Editing an antibody Fv against MJ1316

The target is UPF0248 protein MJ1316 from Methanocaldococcus jannaschii: MGIFMLKEILNKIFWHPDYKREDFEVVILHRGAEENKKAISLDDVELKGNYLIYFDTYIPLHRILEIRNKKTGEILYKKK

The starting Fv, with VH and VL each numbered sequentially: VH: QVQLVQSGAEVKKPGASVKVSCKASGYTFTASISHWVRQAPGQGLEWMGRIFPRSNRKKYAPRLQDRVTMTRDTSTSTVYMELSSLRSEDTAVYYCARHELEDRRLLDVWGQGTTVTVSS VL: DVVMTQSPLSLPVTLGQPASISCKSSQSVIDYDGDQHLNWFQQRPGQSPRRLIYKATNLDSGVPDRFSGSGSGTDFTLKISRVEAEDVGVYYCMQSVEPPATFGQGTRLEIK

This is the structural model for those sequences.
């Protein structure tokens, strides 16, 4: 249930014409980062299968804590 | 056999632009990322940026962001790097290189290089 | 930008002897899954760079097993157990954890 909802939200942001990737970011769990979280703009990644590809890093979707709209502050997804 | 073949050497004057091509073969072009790296004579390697051919998304090195443009033509499996407002310090060999996404192979195949000389 | 520092910058070696090249990064190259995004490239005279090692320790296909990589965090080493004539060239480390990718200055390996 959670991963299907997450993929649906990501697919909308990536492919729906009303959405711009650059307006959104994902917050991921990242040990060693400040507060153990890292925010990555969706403009800097590609979605492939069950991964976000950020440069040389392949982030499994289950590591996503939040999806945020950077302009409005809206939280589209928050992991329970 | 995976191969990246680049366009030939260029001689340019300061202030001009140069556009280098890189034609990919032997793999699914849209399943990879294309990177550009340059090397000034006797110097080390400098990453310039990358382009995702499938999505046409680009990321450039901050030092070059105002002068570099990367484009692609998926019908010919070719990527292009254009550098504008050329200066003598832009004299370098320019390489394209592959980042293959399925097996996660970053910069695993390189083109033969394109020498760009900027002189008055 | 992550600064990559190699030493030595010039490495004359006798054929058949070991060689060791150090690479230090200004910050960790570990991603959230513990992978070390540290790569080693070889550039033979007149040729394009060739990847030797990825993720600090993994030898690329077709690379002789006399090459090895080690280290963690910010300190990395490339070793050649017995230098051969074909190993002449410049060796670069590169971090790929954060864009822009950044290379060390290079270590020129020569046969003395």
């Amino acid at each position: 249930m959670g991963i299907f909802m997450l993929k649906e939200i990501l697919n909308k942001i990536f492919w729906h014409p009303d959405y711009k990737r650059e307006d959104f970011e994902v917050v991921i769990l990242h040990r060693g980062a400040e507060e153990n979280k890292k925010a990555i703009s969706l403009d800097d990644v590609e979605l492939k299968g069950n991964y976000l590809i950020y440069f040389d890093t392949y982030i499994p979707l289950h590591r996503i804590l939040e999806i945020r709209n950077k302009k409005t502050g809206e939280i589209l997804y928050k992991k329970k | 056999q995976v191969q990246l073949v680049q366009s030939g050497a260029e001689v340019k004057k300061p202030g001009a632009s140069v556009k280098v091509s890189c034609k990919a073969s032997g793999y699914t072009f849209t399943a990879s990322i294309s990177h550009w790296v340059r090397q000034a004579p006797g110097q080390g390697l400098e990453w310039m940026g990358r382009i995702f051919p499938r999505s046409n998304r680009k990321k450039y090195a901050p030092r070059l962001q105002d002068r570099v443009t990367m484009t692609r033509d998926t019908s010919t499996s070719t990527v292009y790097m254009e550098l504008s407002s050329l200066r003598s310090e832009d004299t370098a060999v320019y390489y394209c290189a592959r980042h293959e996404l399925e097996d996660r192979r970053l910069l695993d195949v390189w083109g033969q290089g394109t020498t760009v000389t900027v002189s008055s | 930008d992550v600064v990559m520092t190699q030493s030595p910058l010039s490495l004359p070696v006798t054929l058949g002897q070991p060689a060791s090249i150090s690479c230090k990064s200004s910050q960790s190259v570990i991603d959230y899954d513990g992978d070390q995004h540290l790569n080693w490239f070889q550039q033979r005279p007149g040729q394009s760079p060739r990847r030797l090692i990825y993720k600090a320790t993994n030898l690329d296909s077709g690379v002789p097993d006399r090459f090895s990589g080690s280290g963690s965090g910010t300190d990395f080493t490339l070793k050649i157990s017995r230098v051969e004539a074909e190993d002449v060239g410049v060796y670069y480390c590169m971090q790929s954890v954060e864009p822009p990718a950044t290379f060390g200055q290079g270590t020129r390996l020569e046969i003395k």

Nothing here is measured: structures and binding effects are all computational predictions.

1. Does the VH p.Arg54Phe / VL p.Pro99Ala variant lose predicted affinity? Result: No, it is preserved, and the starting design remains the reference, or best so far. In CDR-H2, VH Phe54 reaches target Trp15, whereas arginine had no steady partner. In CDR-L3, VL Ala99 keeps target Phe55 but loses Tyr54.

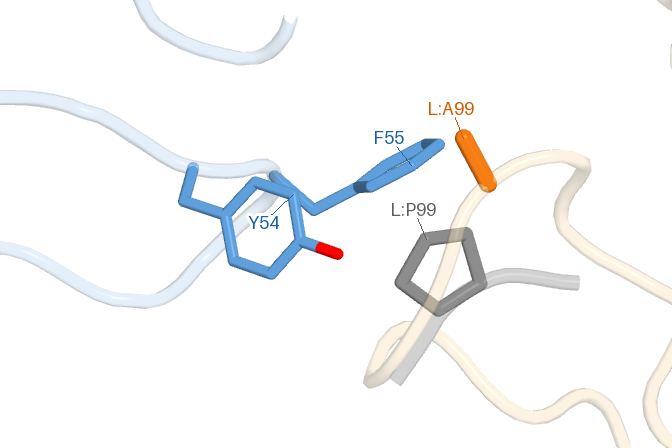
VL p.Pro99Ala, with the old side chain gray, the new one orange and target Tyr54 and Phe55 blue. The close-ups each come from a single predicted structure, whose polar contacts are dashed; the discussion ignores those that don't recur across predictions.

2. Suppose VH p.His99Trp / VH p.Arg104Leu / VL p.Ser96Lys were present. Would the model predict a poorer binder? Result: Yes, a far poorer one. The original residues touch target Phe55, Asp56 and Tyr58. The variant cannot be placed reliably, so contacts cannot explain the loss.

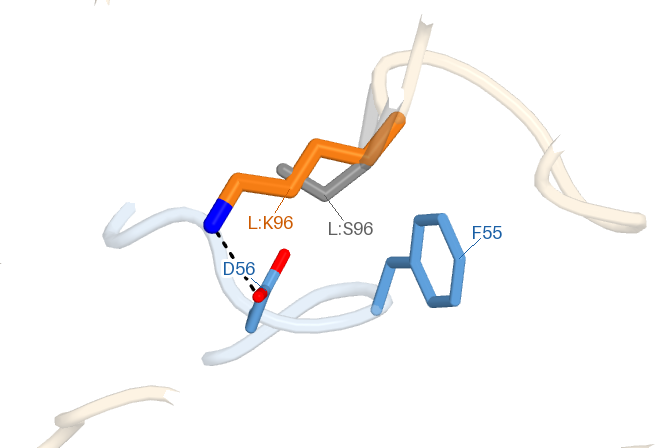
VL p.Ser96Lys with target Phe55 and Asp56.

3. Any predicted binding penalty from VH p.Arg54Phe / VL p.His37Lys? Result: None, and no bonus either. VH Phe54 again meets target Trp15. In CDR-L1, VL Lys37 hydrogen-bonds to target Asp56 as histidine did, now through the aspartate's backbone.

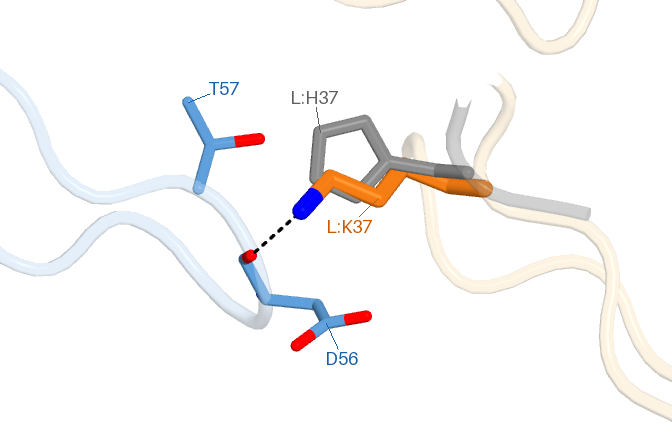
VL p.His37Lys with target Asp56 and Thr57.

4. Does VH p.Arg54Phe / VH p.Arg57His / VL p.Pro99Ala improve or worsen predicted binding? Result: It improves it, and this becomes the reference. In CDR-H2, VH Arg57 formed salt bridges with target Glu22 and Asp43 but sat near the like-charged Arg21. The smaller, largely neutral histidine hydrogen-bonds to target Arg21, Glu46 and the Phe14 backbone. The other two edits were neutral in round 1, so histidine appears to make the difference in this combination.

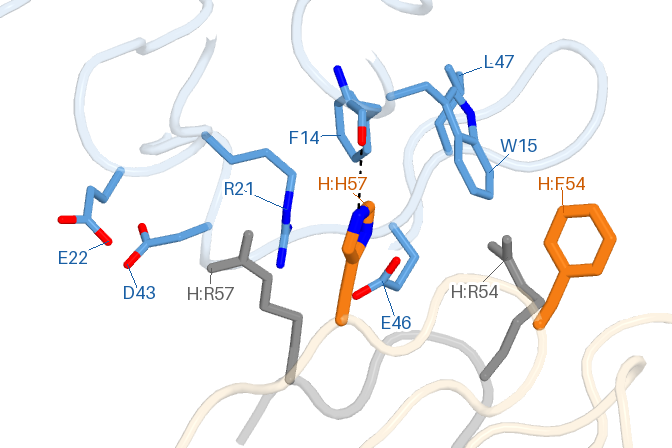
VH p.Arg57His / VH p.Arg54Phe with target Phe14, Trp15, Arg21 and Glu46.

5. Is the target expected to be bound less tightly after VH p.His35Ile / VH p.Arg104Met / VL p.Ala99Val? Result: Yes, less tightly. VH Met104 and VL Val99 touch more of the target, but VH position 35 and framework VH Trp47 both lose target Phe55. Loosening the enclosure of that ring may outweigh the gains.

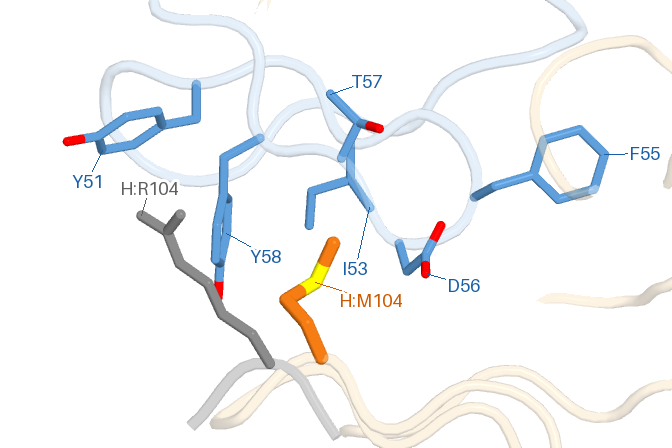
VH p.Arg104Met with target Ile53, Asp56, Thr57 and Tyr58.

6. Does the VH p.His57Tyr / VH p.His99Met / VL p.Ala99Ser variant lose computed affinity? Result: No, it holds about level. VH Tyr57 rests against target Arg21 without histidine's hydrogen bonds. VH Met99 trades a bond to target Tyr58 for broader packing across Phe55, Asp56 and Tyr58, which may compensate. VL Ser99 still touches target Phe55.

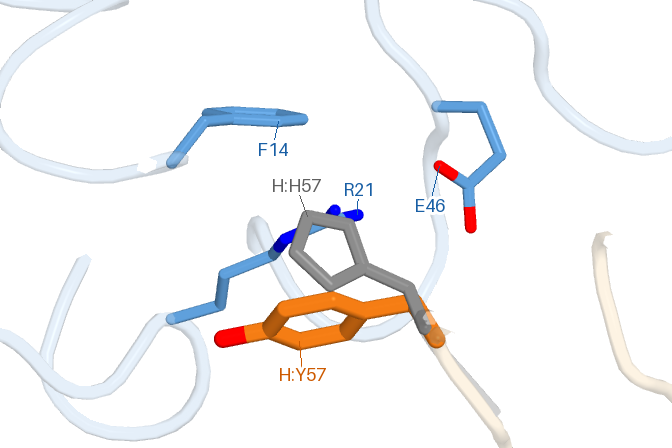
VH p.His57Tyr with target Phe14, Arg21 and Glu46.

7. Suppose the design carried VH p.Phe52Asn / VH p.His57Arg / VL p.Ala99Phe. Would it be a poorer predicted binder? Result: No, about as good. VH Arg57 again pairs with target Asp43 beside Arg21, VH Asn52 hydrogen-bonds to target Glu46, and VL Phe99 reaches target Tyr54. The neighboring positive charges seem tolerable in this company.

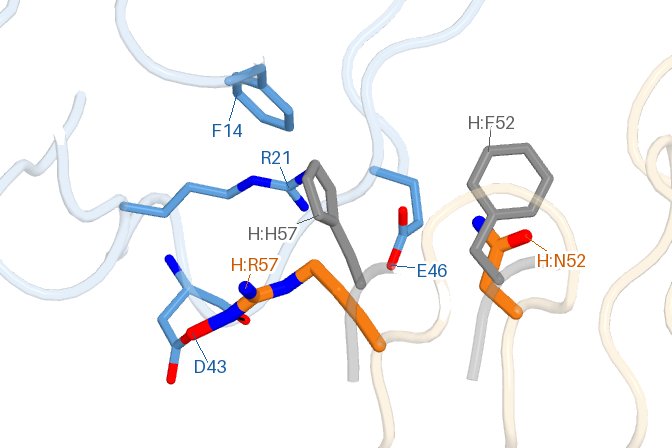
VH p.His57Arg / VH p.Phe52Asn with target Arg21, Asp43 and Glu46.

8. Any modelled binding penalty from VH p.His57Asn / VH p.His99Gln? Result: None, nor a bonus. VH Asn57 retains the hydrogen bonds to target Arg21 and Glu46, and VH Gln99 the bond to target Tyr58. Amides, like histidine, both donate and accept such bonds, which probably lets them stand in.

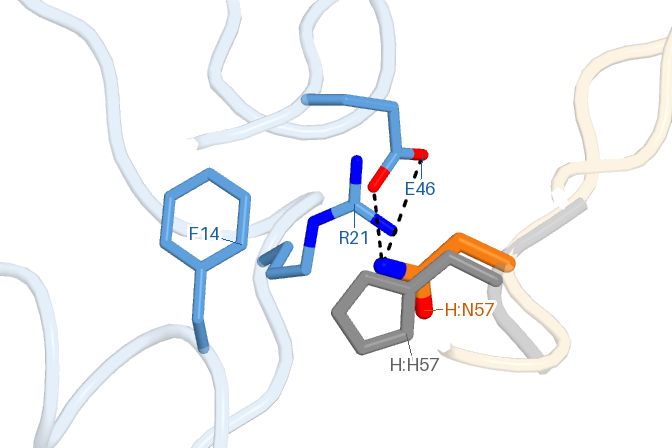
VH p.His57Asn with target Phe14, Arg21 and Glu46.

9. Will predicted binding be less tight after VH p.Arg104Met / VL p.Tyr32Phe / VL p.Ser96Val? Result: Yes, less tight. Both VL edits remove a hydroxyl: position 32 loses its hydrogen bond to the target Tyr58 backbone, and position 96 its bond to target Asp56. These losses may outweigh the wider packing of VH Met104.

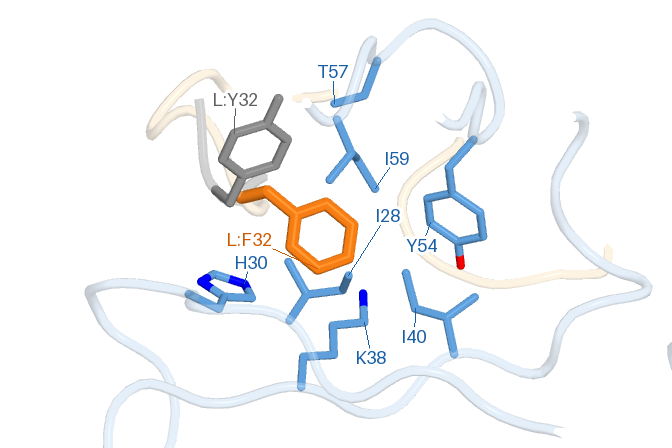
VL p.Tyr32Phe with target Ile28, His30, Tyr54 and Ile59.

10. Does VH p.His99Phe / VL p.Ala101Gly improve or worsen computed binding? Result: It improves it, and both edits join the reference. In CDR-H3, VH Phe99 gives up a hydrogen bond to target Tyr58 and lies against Ile53, Asp56 and Tyr58. VL Gly101 only grazes target Phe55, which VL Met94 now reaches. A nonpolar ring may suit this partly hydrophobic patch, though neither edit is tested alone.

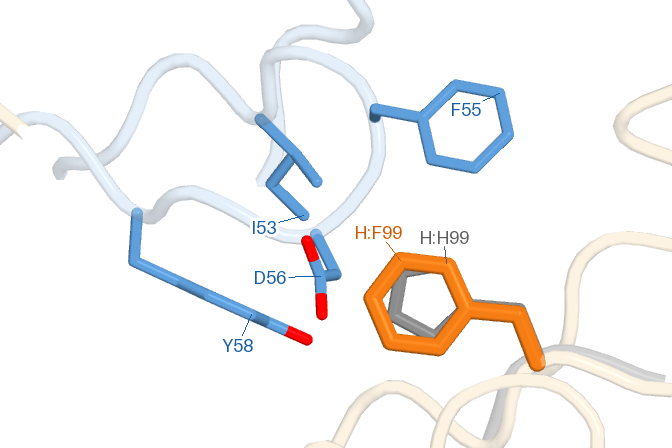
VH p.His99Phe with target Ile53, Asp56 and Tyr58.

11. Is the VH p.Asp103Gly / VL p.His37Lys / VL p.Pro100Thr variant predicted to lose affinity? Result: No, it gains slightly and becomes the reference. VL Lys37 keeps a hydrogen bond to target Thr57 and adds a salt bridge to Asp56, absent in the neutral round 3. That pairing may help, as the other edited positions make little or no contact.

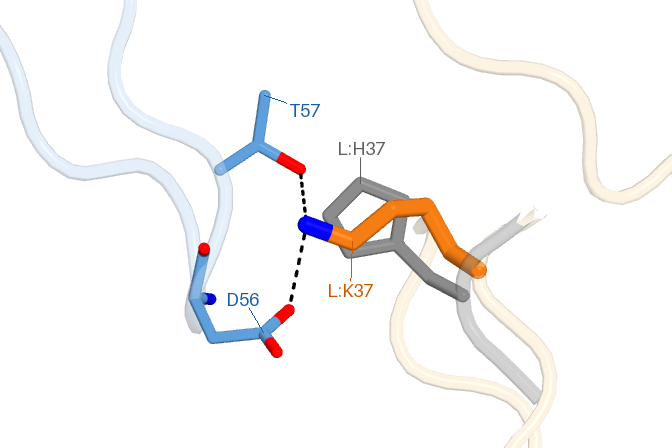
VL p.His37Lys with target Asp56 and Thr57.

12. Suppose VH p.His57Asn / VH p.Leu107Met / VL p.Thr57Ser were present. Would predicted binding be poorer? Result: No, about the same. VH Asn57 lets go of target Asp43 but still bonds to Arg21 and Glu46. The other two positions have no steady target contact before or after.

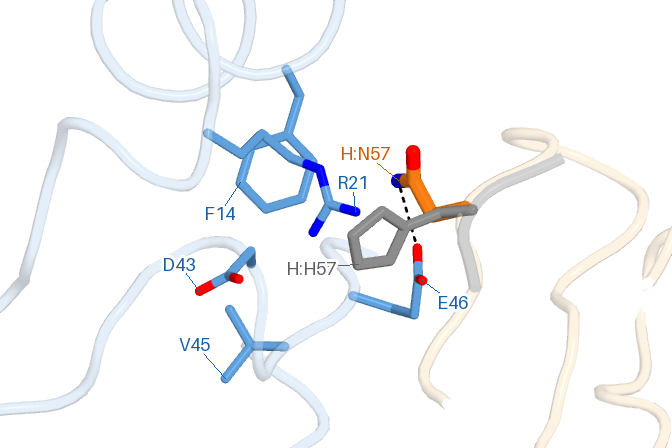
VH p.His57Asn with target Arg21, Asp43 and Glu46.

13. Any computed binding penalty from VH p.Arg50Val / VH p.Phe99Ile / VL p.Asp33Met? Result: Yes, a large one. The edits remove an aromatic ring and the charges that pair VH Arg50 with target Glu46 and VL Asp33 with target Arg63. No trustworthy arrangement emerges, so the cause remains uncertain.

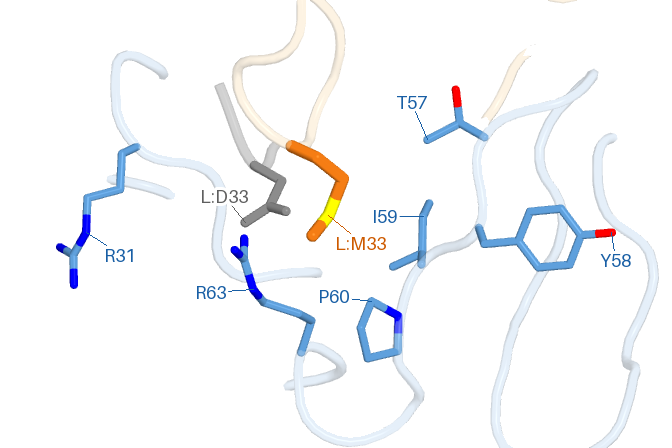
VL p.Asp33Met with target Arg31, Pro60 and Arg63.

14. Does VH p.His57Glu / VH p.Phe99Tyr / VL p.Glu98Trp improve or worsen modelled binding? Result: It worsens it. VH Glu57 lacks histidine's hydrogen bonds to target Arg21, Asp43 and Glu46. VH Tyr99 bonds to target Asp56 but leaves Ile53, while VL Trp98 forfeits a salt bridge to target Lys38. Any of these could contribute.

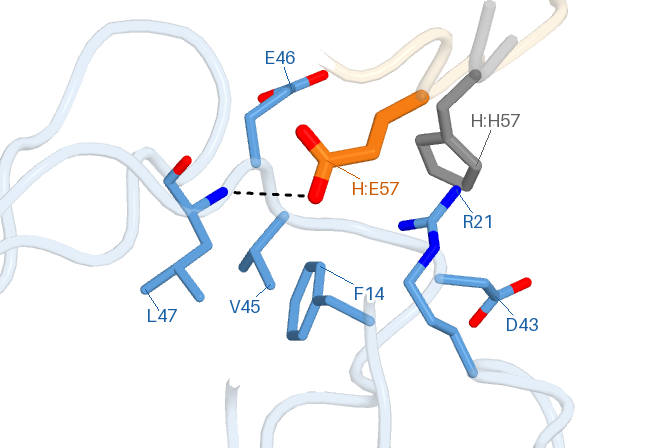
VH p.His57Glu with target Phe14, Arg21, Glu46 and Leu47.

15. Is binding expected to be less tight after VH p.Ile33Ala / VH p.His57Asn? Result: No, about equally tight. VH Ile33 only brushed target Glu46, so alanine has little contact to lose. VH Asn57 leaves target Asp43 but still touches Arg21 and bonds to Glu46.

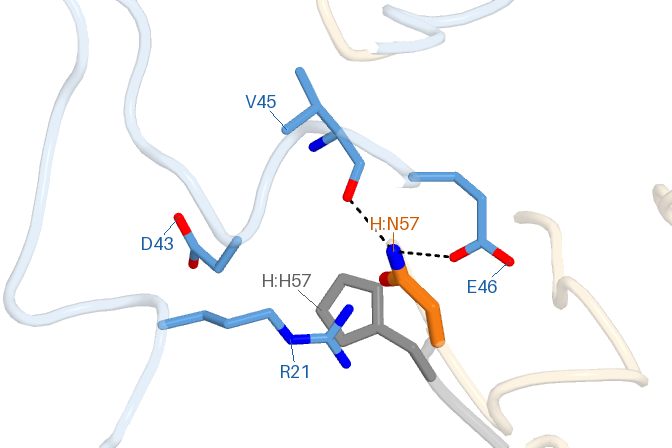
VH p.His57Asn with target Arg21, Val45 and Glu46.

16. Does the VH p.Phe99His / VL p.Ala99Gly / VL p.Thr100Ser variant lose predicted affinity? Result: Yes, it does. VH His99 swaps packing for hydrogen bonds to target Tyr58 and the Phe55 backbone. VL Gly99 loses packing against target Asp44 and Tyr54, and VL position 100 stays peripheral. As in round 10, packing seems more valuable here.

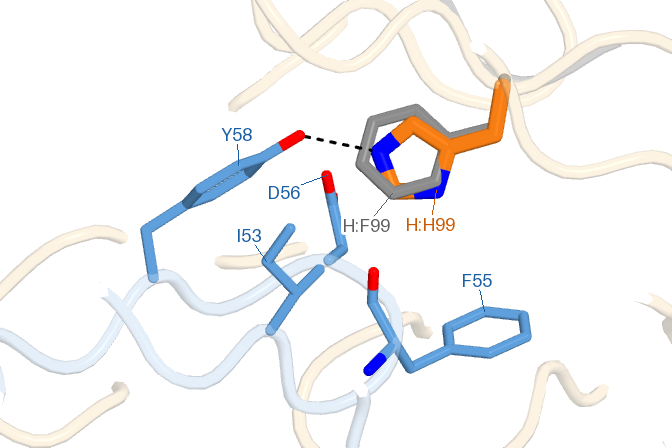
VH p.Phe99His with target Ile53, Phe55 and Tyr58.

17. Suppose the design carried VL p.Tyr32Lys / VL p.Ser96Phe. Would it be a poorer modelled binder? Result: Yes, far poorer. VL Lys32 keeps the bond to the target Tyr58 backbone, but loses tyrosine's packing against Tyr58, Pro60 and Arg63 and puts a positive charge near that arginine. VL Phe96 loses the bond to target Asp56. Both changes plausibly hurt.

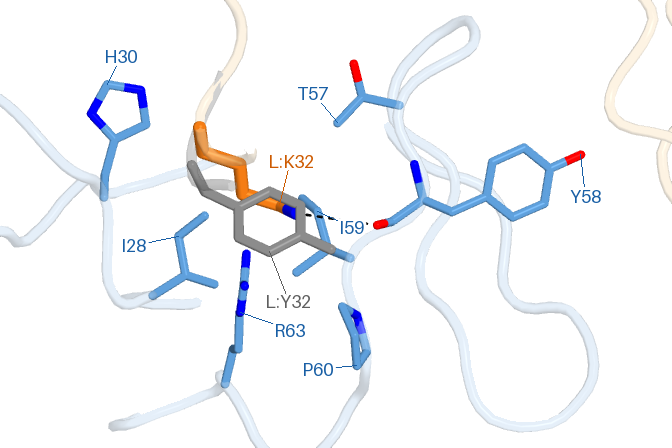
VL p.Tyr32Lys with target His30, Tyr58, Pro60 and Arg63.

18. Any predicted binding penalty from VH p.Ser55Arg / VH p.His57Tyr / VH p.Arg104Met? Result: Yes, a penalty. VH Arg55 gains a salt bridge to target Glu46 as VH Arg50 loses its own, suggesting competition for one partner. VH Tyr57 leaves target Asp43 and VH Phe54 leaves target Trp15, while VH Met104 stays against target Tyr58.

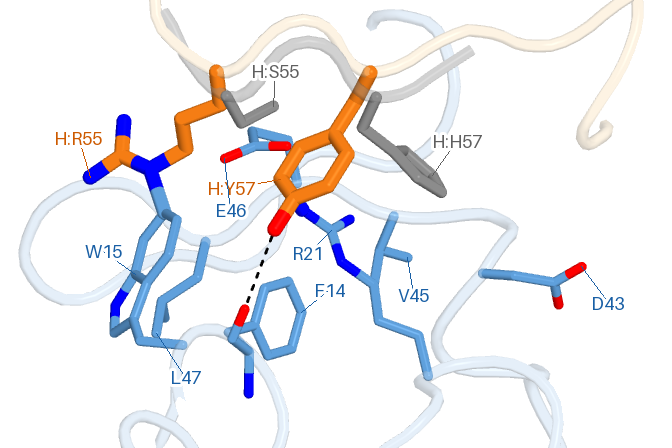
VH p.His57Tyr / VH p.Ser55Arg with target Trp15, Arg21 and Glu46.

The best design combines the edits of rounds 4, 10 and 11. It has a confidently modelled interface and is predicted to bind far better than the start: VH: QVQLVQSGAEVKKPGASVKVSCKASGYTFTASISHWVRQAPGQGLEWMGRIFPFSNHKKYAPRLQDRVTMTRDTSTSTVYMELSSLRSEDTAVYYCARFELEGRRLLDVWGQGTTVTVSS VL: DVVMTQSPLSLPVTLGQPASISCKSSQSVIDYDGDQKLNWFQQRPGQSPRRLIYKATNLDSGVPDRFSGSGSGTDFTLKISRVEAEDVGVYYCMQSVEATGTFGQGTRLEIK

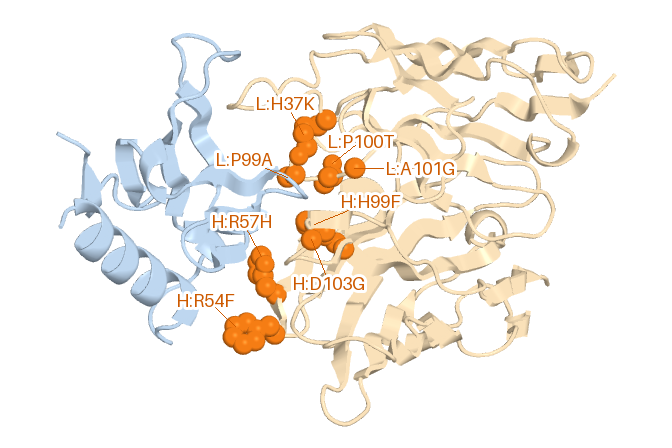
The final complex, with the target pale blue, the binder pale orange and changed side chains as orange spheres.

The predictions favor a binder that surrounds the target stretch from Ile53 to Tyr58. VH His35, VH Trp47, VH Leu106 and VL Met94 enclose target Phe55, while the small hydroxyl side chain of VL Ser96 and the positive VL Lys37 engage target Asp56. Phenylalanine appears preferred at VH 99, against target Ile53 and Tyr58, and tyrosine at VL 32, where it supplies both broad packing and a hydrogen bond.

Near target Arg21 and Glu46, they favor a compact hydrogen-bonding residue at VH 57, histidine or asparagine, though tyrosine and arginine are tolerated in some combinations. VH Phe54 covers target Trp15, with no demonstrated benefit of its own. Complementary charges complete the site: VH Arg50 and Lys59 face target Glu46 and Asp44, and VL Asp33 and Glu98 face target Arg63 and Lys38.

The predictions argue against swapping VH Arg50, VL Asp33 or VL Glu98 for hydrophobic residues, and against replacing VL Tyr32, VL Ser96 or VH Arg104. Every variant that does so fares worse, although each carries several edits, so the blame cannot be pinned on one position.